Side-chain replacements in an antibody Fv against a guanylate kinase domain protein

The target was a guanylate kinase/L-type calcium channel beta subunit domain-containing protein from Oscillospiraceae.

Target sequence: MKNIYLLAGPSGSGKSSVAHELTKRYGLKEVWSYTERPPRYDGEPGHIFVTPEQFDAAGKMCAFTLYDGYRYGVPESAIEENDIYVIDPAGIRYMWERYSGSKEVVVIAIYAPQEERAERMLERGDTPEAVKERLHFDVKEFENLHIMADAWFSNRNLEETVKAVYAYMMVKERWL

Starting Fv: VH: DVQLQESGPSLVKPSQTLSLTCSVTGDSYARYVYSWIRKFPGNRLEYMGYVNFDGSTYYNPSLKSRISITRDTSKNQYYLDLNSVTTEDTATYYCANSNGKYWGQGTLVTVSA VL: DIVLTQSPATLSVTPGNSVSLSCRASQSVEPYLHWYQQKSHESPRLLIKFASNRVSGIPSRFSGSGSGTDFTLSINSVETEDFGMYFCQQLSVNSTTFGGGTKLEIK

Predicted complex (target, then binder):
């Protein structure tokens, strides 16, 4: 694709499920962070495991964090090679400052009503207290997402949301 | 392509309520947060407010006692009500999405006795 | 309220020359600042989002820069279609405001 699509949304919005279905259904490629942390077991998903030397050689980082003494990052080449990236508002701002590659950055917000988000978090096993605290925190963290987003989607039905997001992408790519 | 169109009266008497509709088409694949903005004579722009996807609203504090923004998601329409208007409310009224990419054509509303 | 002060109020330029338009905020708004162009009898057109991100389809002669409270829209080699009003907008809080505008006119 000619664009990179950043998928963002508060806890329980289903943004990761939408990303997964986009890769599975339409063959889109998701950005995974590089990390110098050793994998916990062979084939551990969720990251691209590299040596410290490979991390240094990957070039400019468009996302970066230190966690537990290890570097995690997304090199500009990973943005160029992929289609979608699940990210939070702080990560979007970091990427706007750092990314200067060939793709247009398109921000897609995935929302769901607070009641549905709470139900999804409870079903995952979170306590009611943890859900309440997370929902409260999310209000502040995501308050500007509606300004940052180029489009938003209400995720009330996963299959319908995935189809709508992909149709939007086809329009943005000028395939329709 | 998203298209926005404002509609409503072009003339409103002082003390009445100004009511405008923003009709949105071409966003069947994506939804946006829509805002109301007005442009006074002399080219000053004023942001009026928005209604979010969850129904929550933001209103400019200078208008908060007089403004109401609502929506009908089934018709894909967004409504502005401005109560107790005066001649100072004479302006061109626009709807736009909150990120500023899509704007309606604007509608001139004159408040005159 | 965050006040945006745009300067100059009017800028006269010969086509082919470059210009810079200033927008200063009463407090930090970084990066939540947009630039618009508005020609007579047209709706505003978004040029630059979030201080420096040029919108798709906007000519490369437009660029945005700045940080904190001090922002600049630059137009390299002004063309005749560029004449009109230019506005900045801050979006750093729920309360959003516009600058007073700069009129770009032919010298």
């Amino acid at each position: 694709m000619k664009n990179i699509y950043l998928l963002a949304g508060p806890s329980g919005s289903g943004k990761s499920s939408v990303a997964h279905e986009l890769t599975k259904r339409y063959g889109l490629k998701e950005v995974w962070s590089y990390t110098e942390r050793p994998p916990r077991y062979d084939g551990e998903p969720g990251h691209i495991f590299v040596t410290p030397e490979q991390f240094d050689a990957a070039g400019k980082m468009c996302a970066f964090t230190l966690y537990d003494g290890y570097r995690y990052g997304v090199p500009e080449s990973a943005i160029e090679e992929n289609d979608i990236y699940v990210i939070d508002p702080a990560g979007i701002r970091y990427m706007w400052e750092r990314y200067s590659g060939s793709k247009e950055v398109v921000v897609i917000a995935i929302y769901a009503p607070q009641e549905e988000r709470a139900e999804r978090m409870l079903e995952r096993g979170d306590t009611p207290e943890a859900v309440k605290e997370r929902l409260h925190f999310d209000v502040k963290e995501f308050e500007n997402l509606h300004i940052m987003a180029d489009a938003w989607f209400s995720n009330r039905n996963l299959e319908e949301t995935v189809k709508a997001v992909y149709a939007y992408m086809m329009v943005k790519e000028r395939w329709l | 392509d998203v298209q926005l169109q404002e509609s409503g009266p072009s003339l409103v008497k002082p003390s009445q309520t100004l009511s405008l509709t923003c009709s949105v088409t071409g966003d069947s694949y994506a939804r946006y947060v829509y805002s109301w903005i007005r442009k006074f004579p002399g080219n000053r722009l004023e942001y009026m407010g928005y209604v979010n996807f969850d129904g929550s609203t933001y209103y400019n504090p200078s208008l908060k006692s007089r403004i109401s923004i609502t929506r009908d998601t089934s018709k894909n329409q967004y409504y502005l009500d401005l109560n107790s208007v005066t001649t100072e409310d004479t302006a061109t009224y626009y709807c736009a999405n909150s990120n500023g990419k899509y704007w309606g054509q604007g509608t001139l509303v004159t408040v005159s006795a | 309220d965050i006040v945006l002060t745009q300067s100059p109020a009017t800028l006269s330029v010969t086509p082919g020359n470059s210009v810079s338009l200033s927008c200063r905020a009463s407090q930090s708004v970084e990066p939540y600042l947009h630039w618009y162009q508005q020609k007579s009898h047209e709706s505003p057109r978004l040029l630059i989002k979030f201080a420096s991100n040029r919108v798709s389809g906007i000519p490369s002669r437009f660029s945005g820069s700045g940080s904190g409270t001090d922002f600049t829209l630059s137009i390299n080699s002004v063309e005749t279609e560029d004449f009109g009003m230019y506005f900045c907008q801050q979006l750093s809080v729920n309360s959003t405001t516009f600058g007073g505008g700069t009129k770009l006119e032919i010298k």

The site comprised a target strand bearing W152 and F153, the adjoining loop residue D150, and helices presenting R93, W96, E143 to M148, and A167 to V171. Heavy-chain CDR-H1 lay against the strand and the last of these helices, while the light chain covered the others. Numbering is sequential along each chain and follows no antibody scheme. All structures and changes in binding were computed, and none was checked by experiment. Each mutant was compared with the parent, meaning the best design up to that point.

1. Light-chain S52R and V55L together were predicted to boost binding. Neither CDR-L2 position had made a lasting contact before. The longer, positively charged R52 formed a salt bridge with target E97, while L55 stayed out of contact. The bridge was the likelier cause, although neither replacement was tested alone. This mutant became the parent.

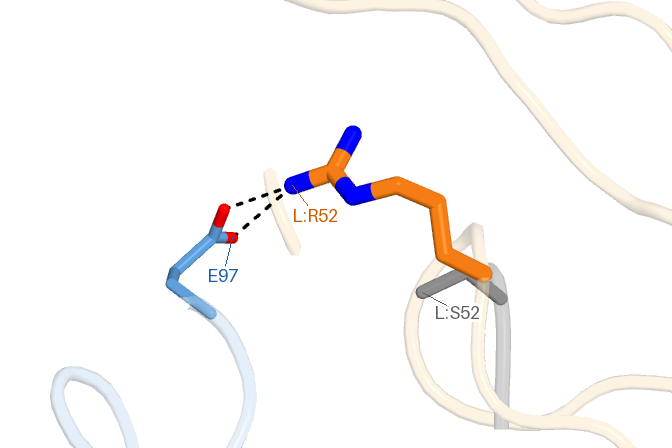
Light-chain S52R beside target E97, with the old side chain in gray, the new one in orange and the target in blue. Only one of the repeated predictions is pictured each time, with dashes for its possible hydrogen bonds; the description keeps to bonds found in a majority of the models.

2. Heavy-chain A30Y ranked worse and was discarded. In this CDR-H1 position, both alanine and tyrosine rested against target F153 and Y168. However, heavy-chain Y32 lost its contact with target A151, and heavy-chain V33 and S98 lost theirs with target H146. The bulky ring probably displaced nearby parts of the binder.

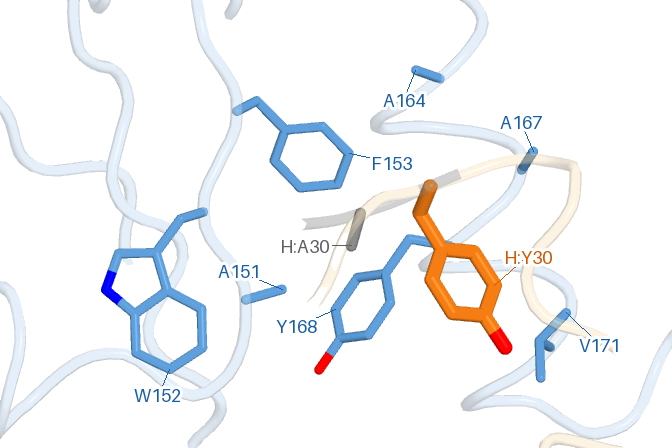
Heavy-chain A30Y among target F153, A167, Y168 and V171.

3. Heavy-chain S28T and Y29F left the ranking about the same and were not kept. Position 28 of CDR-H1 engaged the target with neither side chain. F29 retained the tyrosine's contact with target A167 and added V171, while heavy-chain S98 parted from target H146. The tyrosine hydroxyl appeared dispensable on this nonpolar patch.

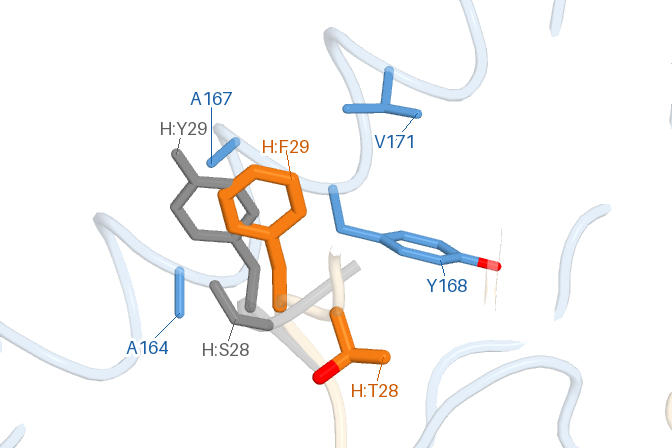
Heavy-chain S28T and Y29F with target A167, Y168 and V171.

4. Heavy-chain R31E outperformed the parent in silico and was carried forward. Like arginine, glutamate lay against target W152 and shared a backbone-to-backbone hydrogen bond with it. It also gained a hydrogen bond to the backbone of target S154, although heavy-chain Y32, V33 and S98 lost contacts with target D150, W152 and H146, respectively. Either the new bond or removal of the long, positive side chain could have accounted for the gain.

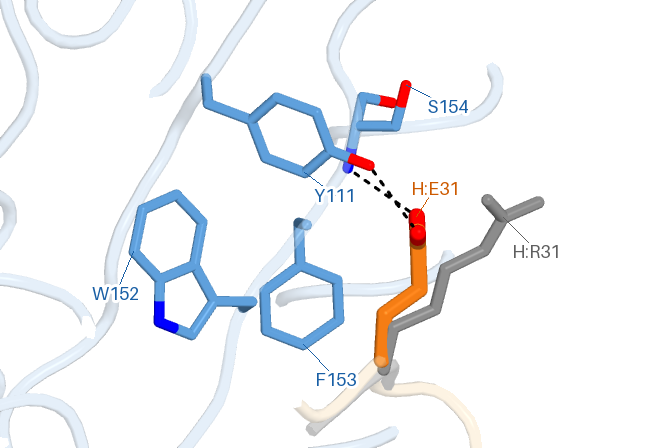
Heavy-chain R31E with target Y111, W152 and S154.

5. The predicted effect of heavy-chain Y50L with F53E was negative, and the parent stood. Position 50 of CDR-H2 only grazed target H146 before and after. F53 had touched target Y111 and W152, whereas glutamate reached only Y111. A charge probably suited this aromatic patch poorly, but Y50L may have shared the cost.

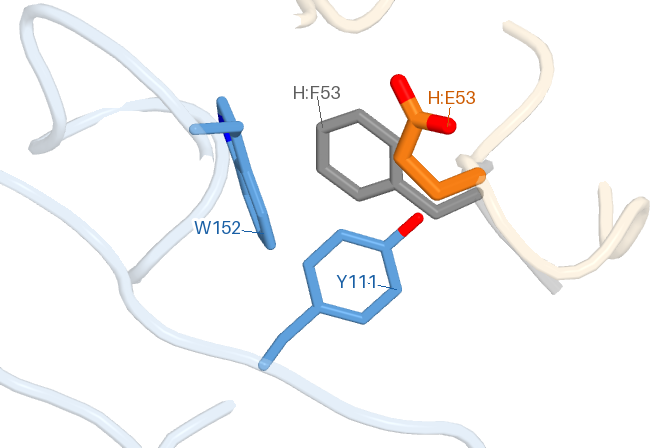
Heavy-chain F53E beside target Y111 and W152.

6. Heavy-chain E31D was predicted to be neutral, so glutamate stayed. The shorter aspartate preserved the packing and backbone hydrogen bond with target W152 but lost the bond to target S154. That bond therefore seemed to contribute little, making removal of arginine the better explanation for mutant 4.

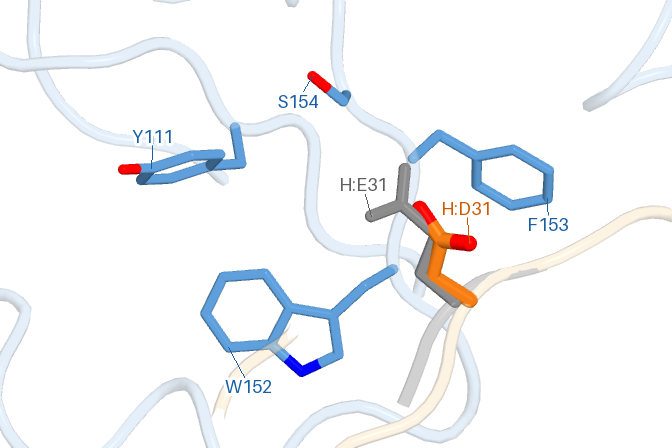
Heavy-chain E31D with target W152, F153 and S154.

7. Heavy-chain A30G was expected to reduce affinity sharply and was rejected. Alanine had nestled against target A151, F153 and Y168. The mutant could not be placed reliably on the target, so its contacts were unknown. Glycine lacks the methyl group and loosens the backbone, and either change could have unsettled CDR-H1. Together with A30Y, this suggested a space sized for a small side chain.

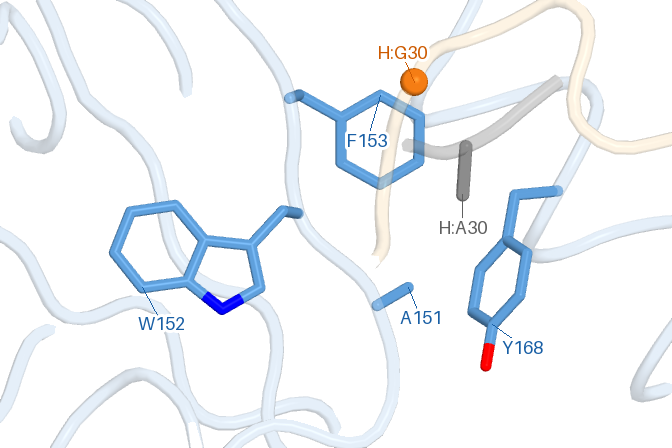
Heavy-chain A30G, superimposed on the parent's pose, with target A151, F153 and Y168.

8. Heavy-chain Y29P with light-chain L91T ranked about level with the parent and was not adopted. Proline still met target A167 and Y168, though no longer V171. Threonine in CDR-L3 maintained the leucine's contact with target I147, while light-chain V93 lost target E143. Both positions seemed to accept smaller residues, unless opposing effects had cancelled.

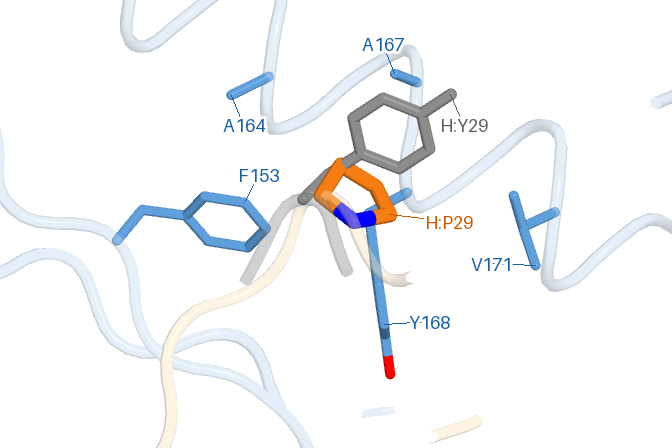
Heavy-chain Y29P with target A167, Y168 and V171.

9. Heavy-chain E31L with light-chain V93K made no clear predicted difference, and the parent was retained. Leucine kept both interactions with target W152 without bonding to S154, again suggesting that heavy-chain position 31 did not need an acid. In CDR-L3, valine had rested on target E143 and N144, whereas lysine merely brushed N144.

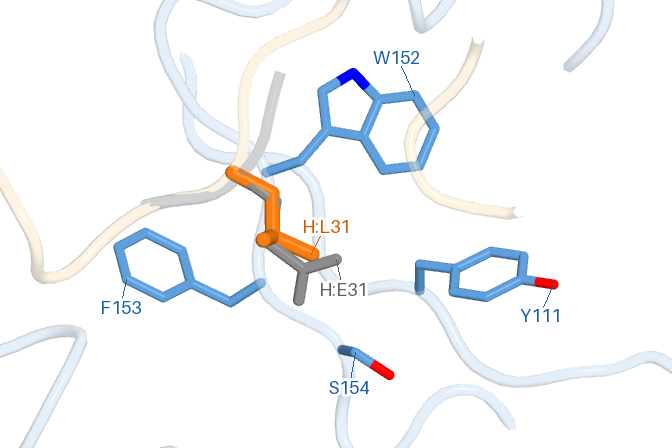
Heavy-chain E31L with target Y111, W152 and S154.

10. Heavy-chain F53L with light-chain N53Q was expected to enhance affinity, and both entered the parent. The heavy-chain leucine stayed on target W152 but gave up Y111. In CDR-L2, glutamine lay against target W96, as asparagine had. These contacts did not explain the gain or show which replacement produced it.

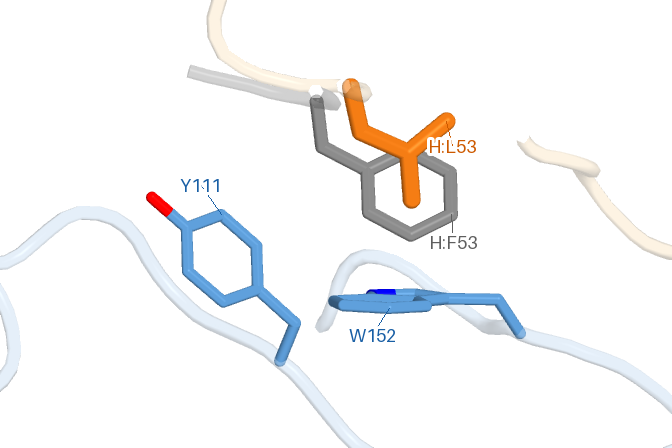
Heavy-chain F53L beside target Y111 and W152.

11. Heavy-chain G100R with light-chain V93I underperformed in silico and was dropped. Neither glycine nor arginine at this CDR-H3 position made a persistent target contact. Isoleucine kept the valine's contact with target E143 but lost N144. The penalty could have come from that loss or from an indirect effect of arginine on its loop.

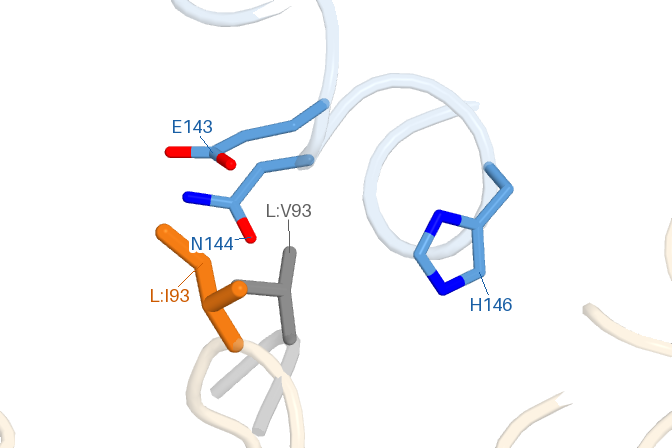
Light-chain V93I with target E143, N144 and H146.

12. Heavy-chain L53F, a reversion, ranked about the same, and leucine remained. Phenylalanine regained target Y111 alongside W152 without evident benefit. Since either hydrophobic residue served, the gain in mutant 10 probably owed more to light-chain N53Q.

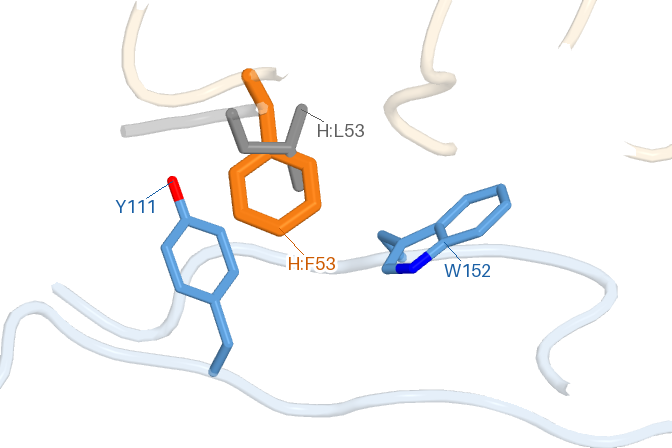
Heavy-chain L53F beside target Y111 and W152.

13. Heavy-chain Y32K with light-chain F50W was predicted to diminish binding greatly, and neither was kept. The CDR-H1 tyrosine had lightly touched target D150, A151 and Y168, while lysine grazed only D150. Heavy-chain E31 also lost its bond to target S154. In CDR-L2, tryptophan added target I147 to the phenylalanine's contacts with W96 and M148. The tyrosine may have supported its loop, or the larger tryptophan may have crowded the interface, but the two could not be separated.

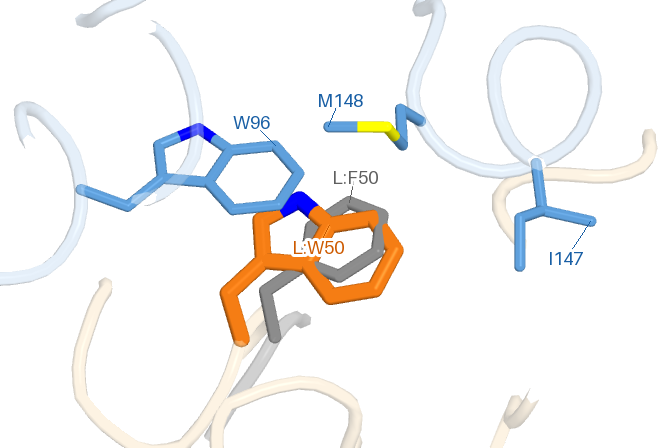
Light-chain F50W with target W96, I147 and M148.

14. Heavy-chain L53F with heavy-chain G100R ranked worse, leaving the parent unchanged. Phenylalanine again added target Y111 to W152, and arginine again found no stable partner. Because L53F alone had been neutral, G100R was the probable cause. Light-chain V93 lost target N144 despite being unaltered, suggesting that replacing the glycine disturbed the interface indirectly.

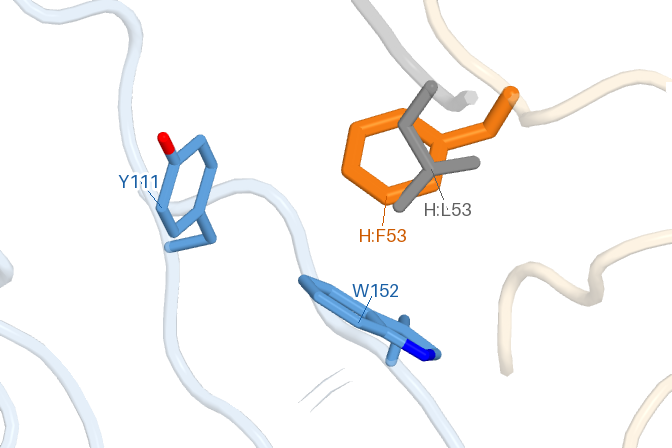
Heavy-chain L53F with the target aromatic residues Y111 and W152.

The best design overall was mutant 10, carrying heavy-chain R31E and F53L and light-chain S52R, N53Q and V55L. It ranked far better than the starting Fv, and its interface was predicted with moderate confidence.

Final Fv: VH: DVQLQESGPSLVKPSQTLSLTCSVTGDSYAEYVYSWIRKFPGNRLEYMGYVNLDGSTYYNPSLKSRISITRDTSKNQYYLDLNSVTTEDTATYYCANSNGKYWGQGTLVTVSA VL: DIVLTQSPATLSVTPGNSVSLSCRASQSVEPYLHWYQQKSHESPRLLIKFARQRLSGIPSRFSGSGSGTDFTLSINSVETEDFGMYFCQQLSVNSTTFGGGTKLEIK

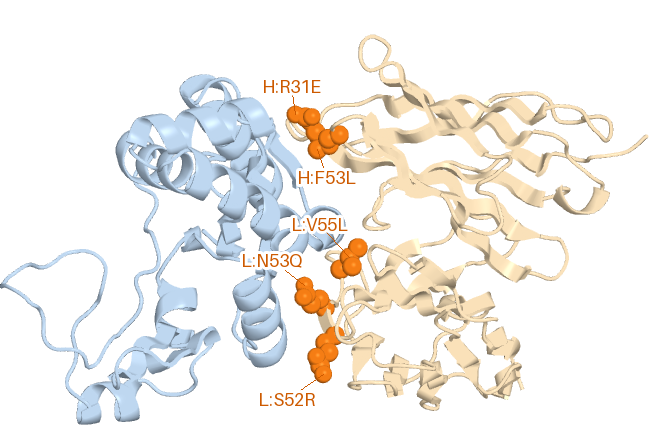
The final complex, with the target in pale blue, the binder in pale orange and side chains differing from the start as orange spheres.

In the heavy chain, the predictions favored a CDR-H1 fitted closely to the target strand, with alanine at position 30 against target F153 and Y168 and the backbone of position 31 bonded to target W152. Glutamate at 31 was preferred to arginine, and aspartate or leucine appeared to serve similarly. Heavy-chain position 29 accepted tyrosine, phenylalanine or proline, and position 53 suited a hydrophobic residue on target W152.

In the light chain, they favored arginine at 52 opposite target E97 and glutamine at 53 on target W96. These accompanied the retained light-chain Y32, K49 and F50, which met target R93, D150 and W96, respectively. The predictions argued against glycine or a bulky ring at heavy-chain 30 and arginine at heavy-chain 100. They also disfavored two pairs whose members were never separated: heavy-chain Y50L with F53E, and heavy-chain Y32K with light-chain F50W.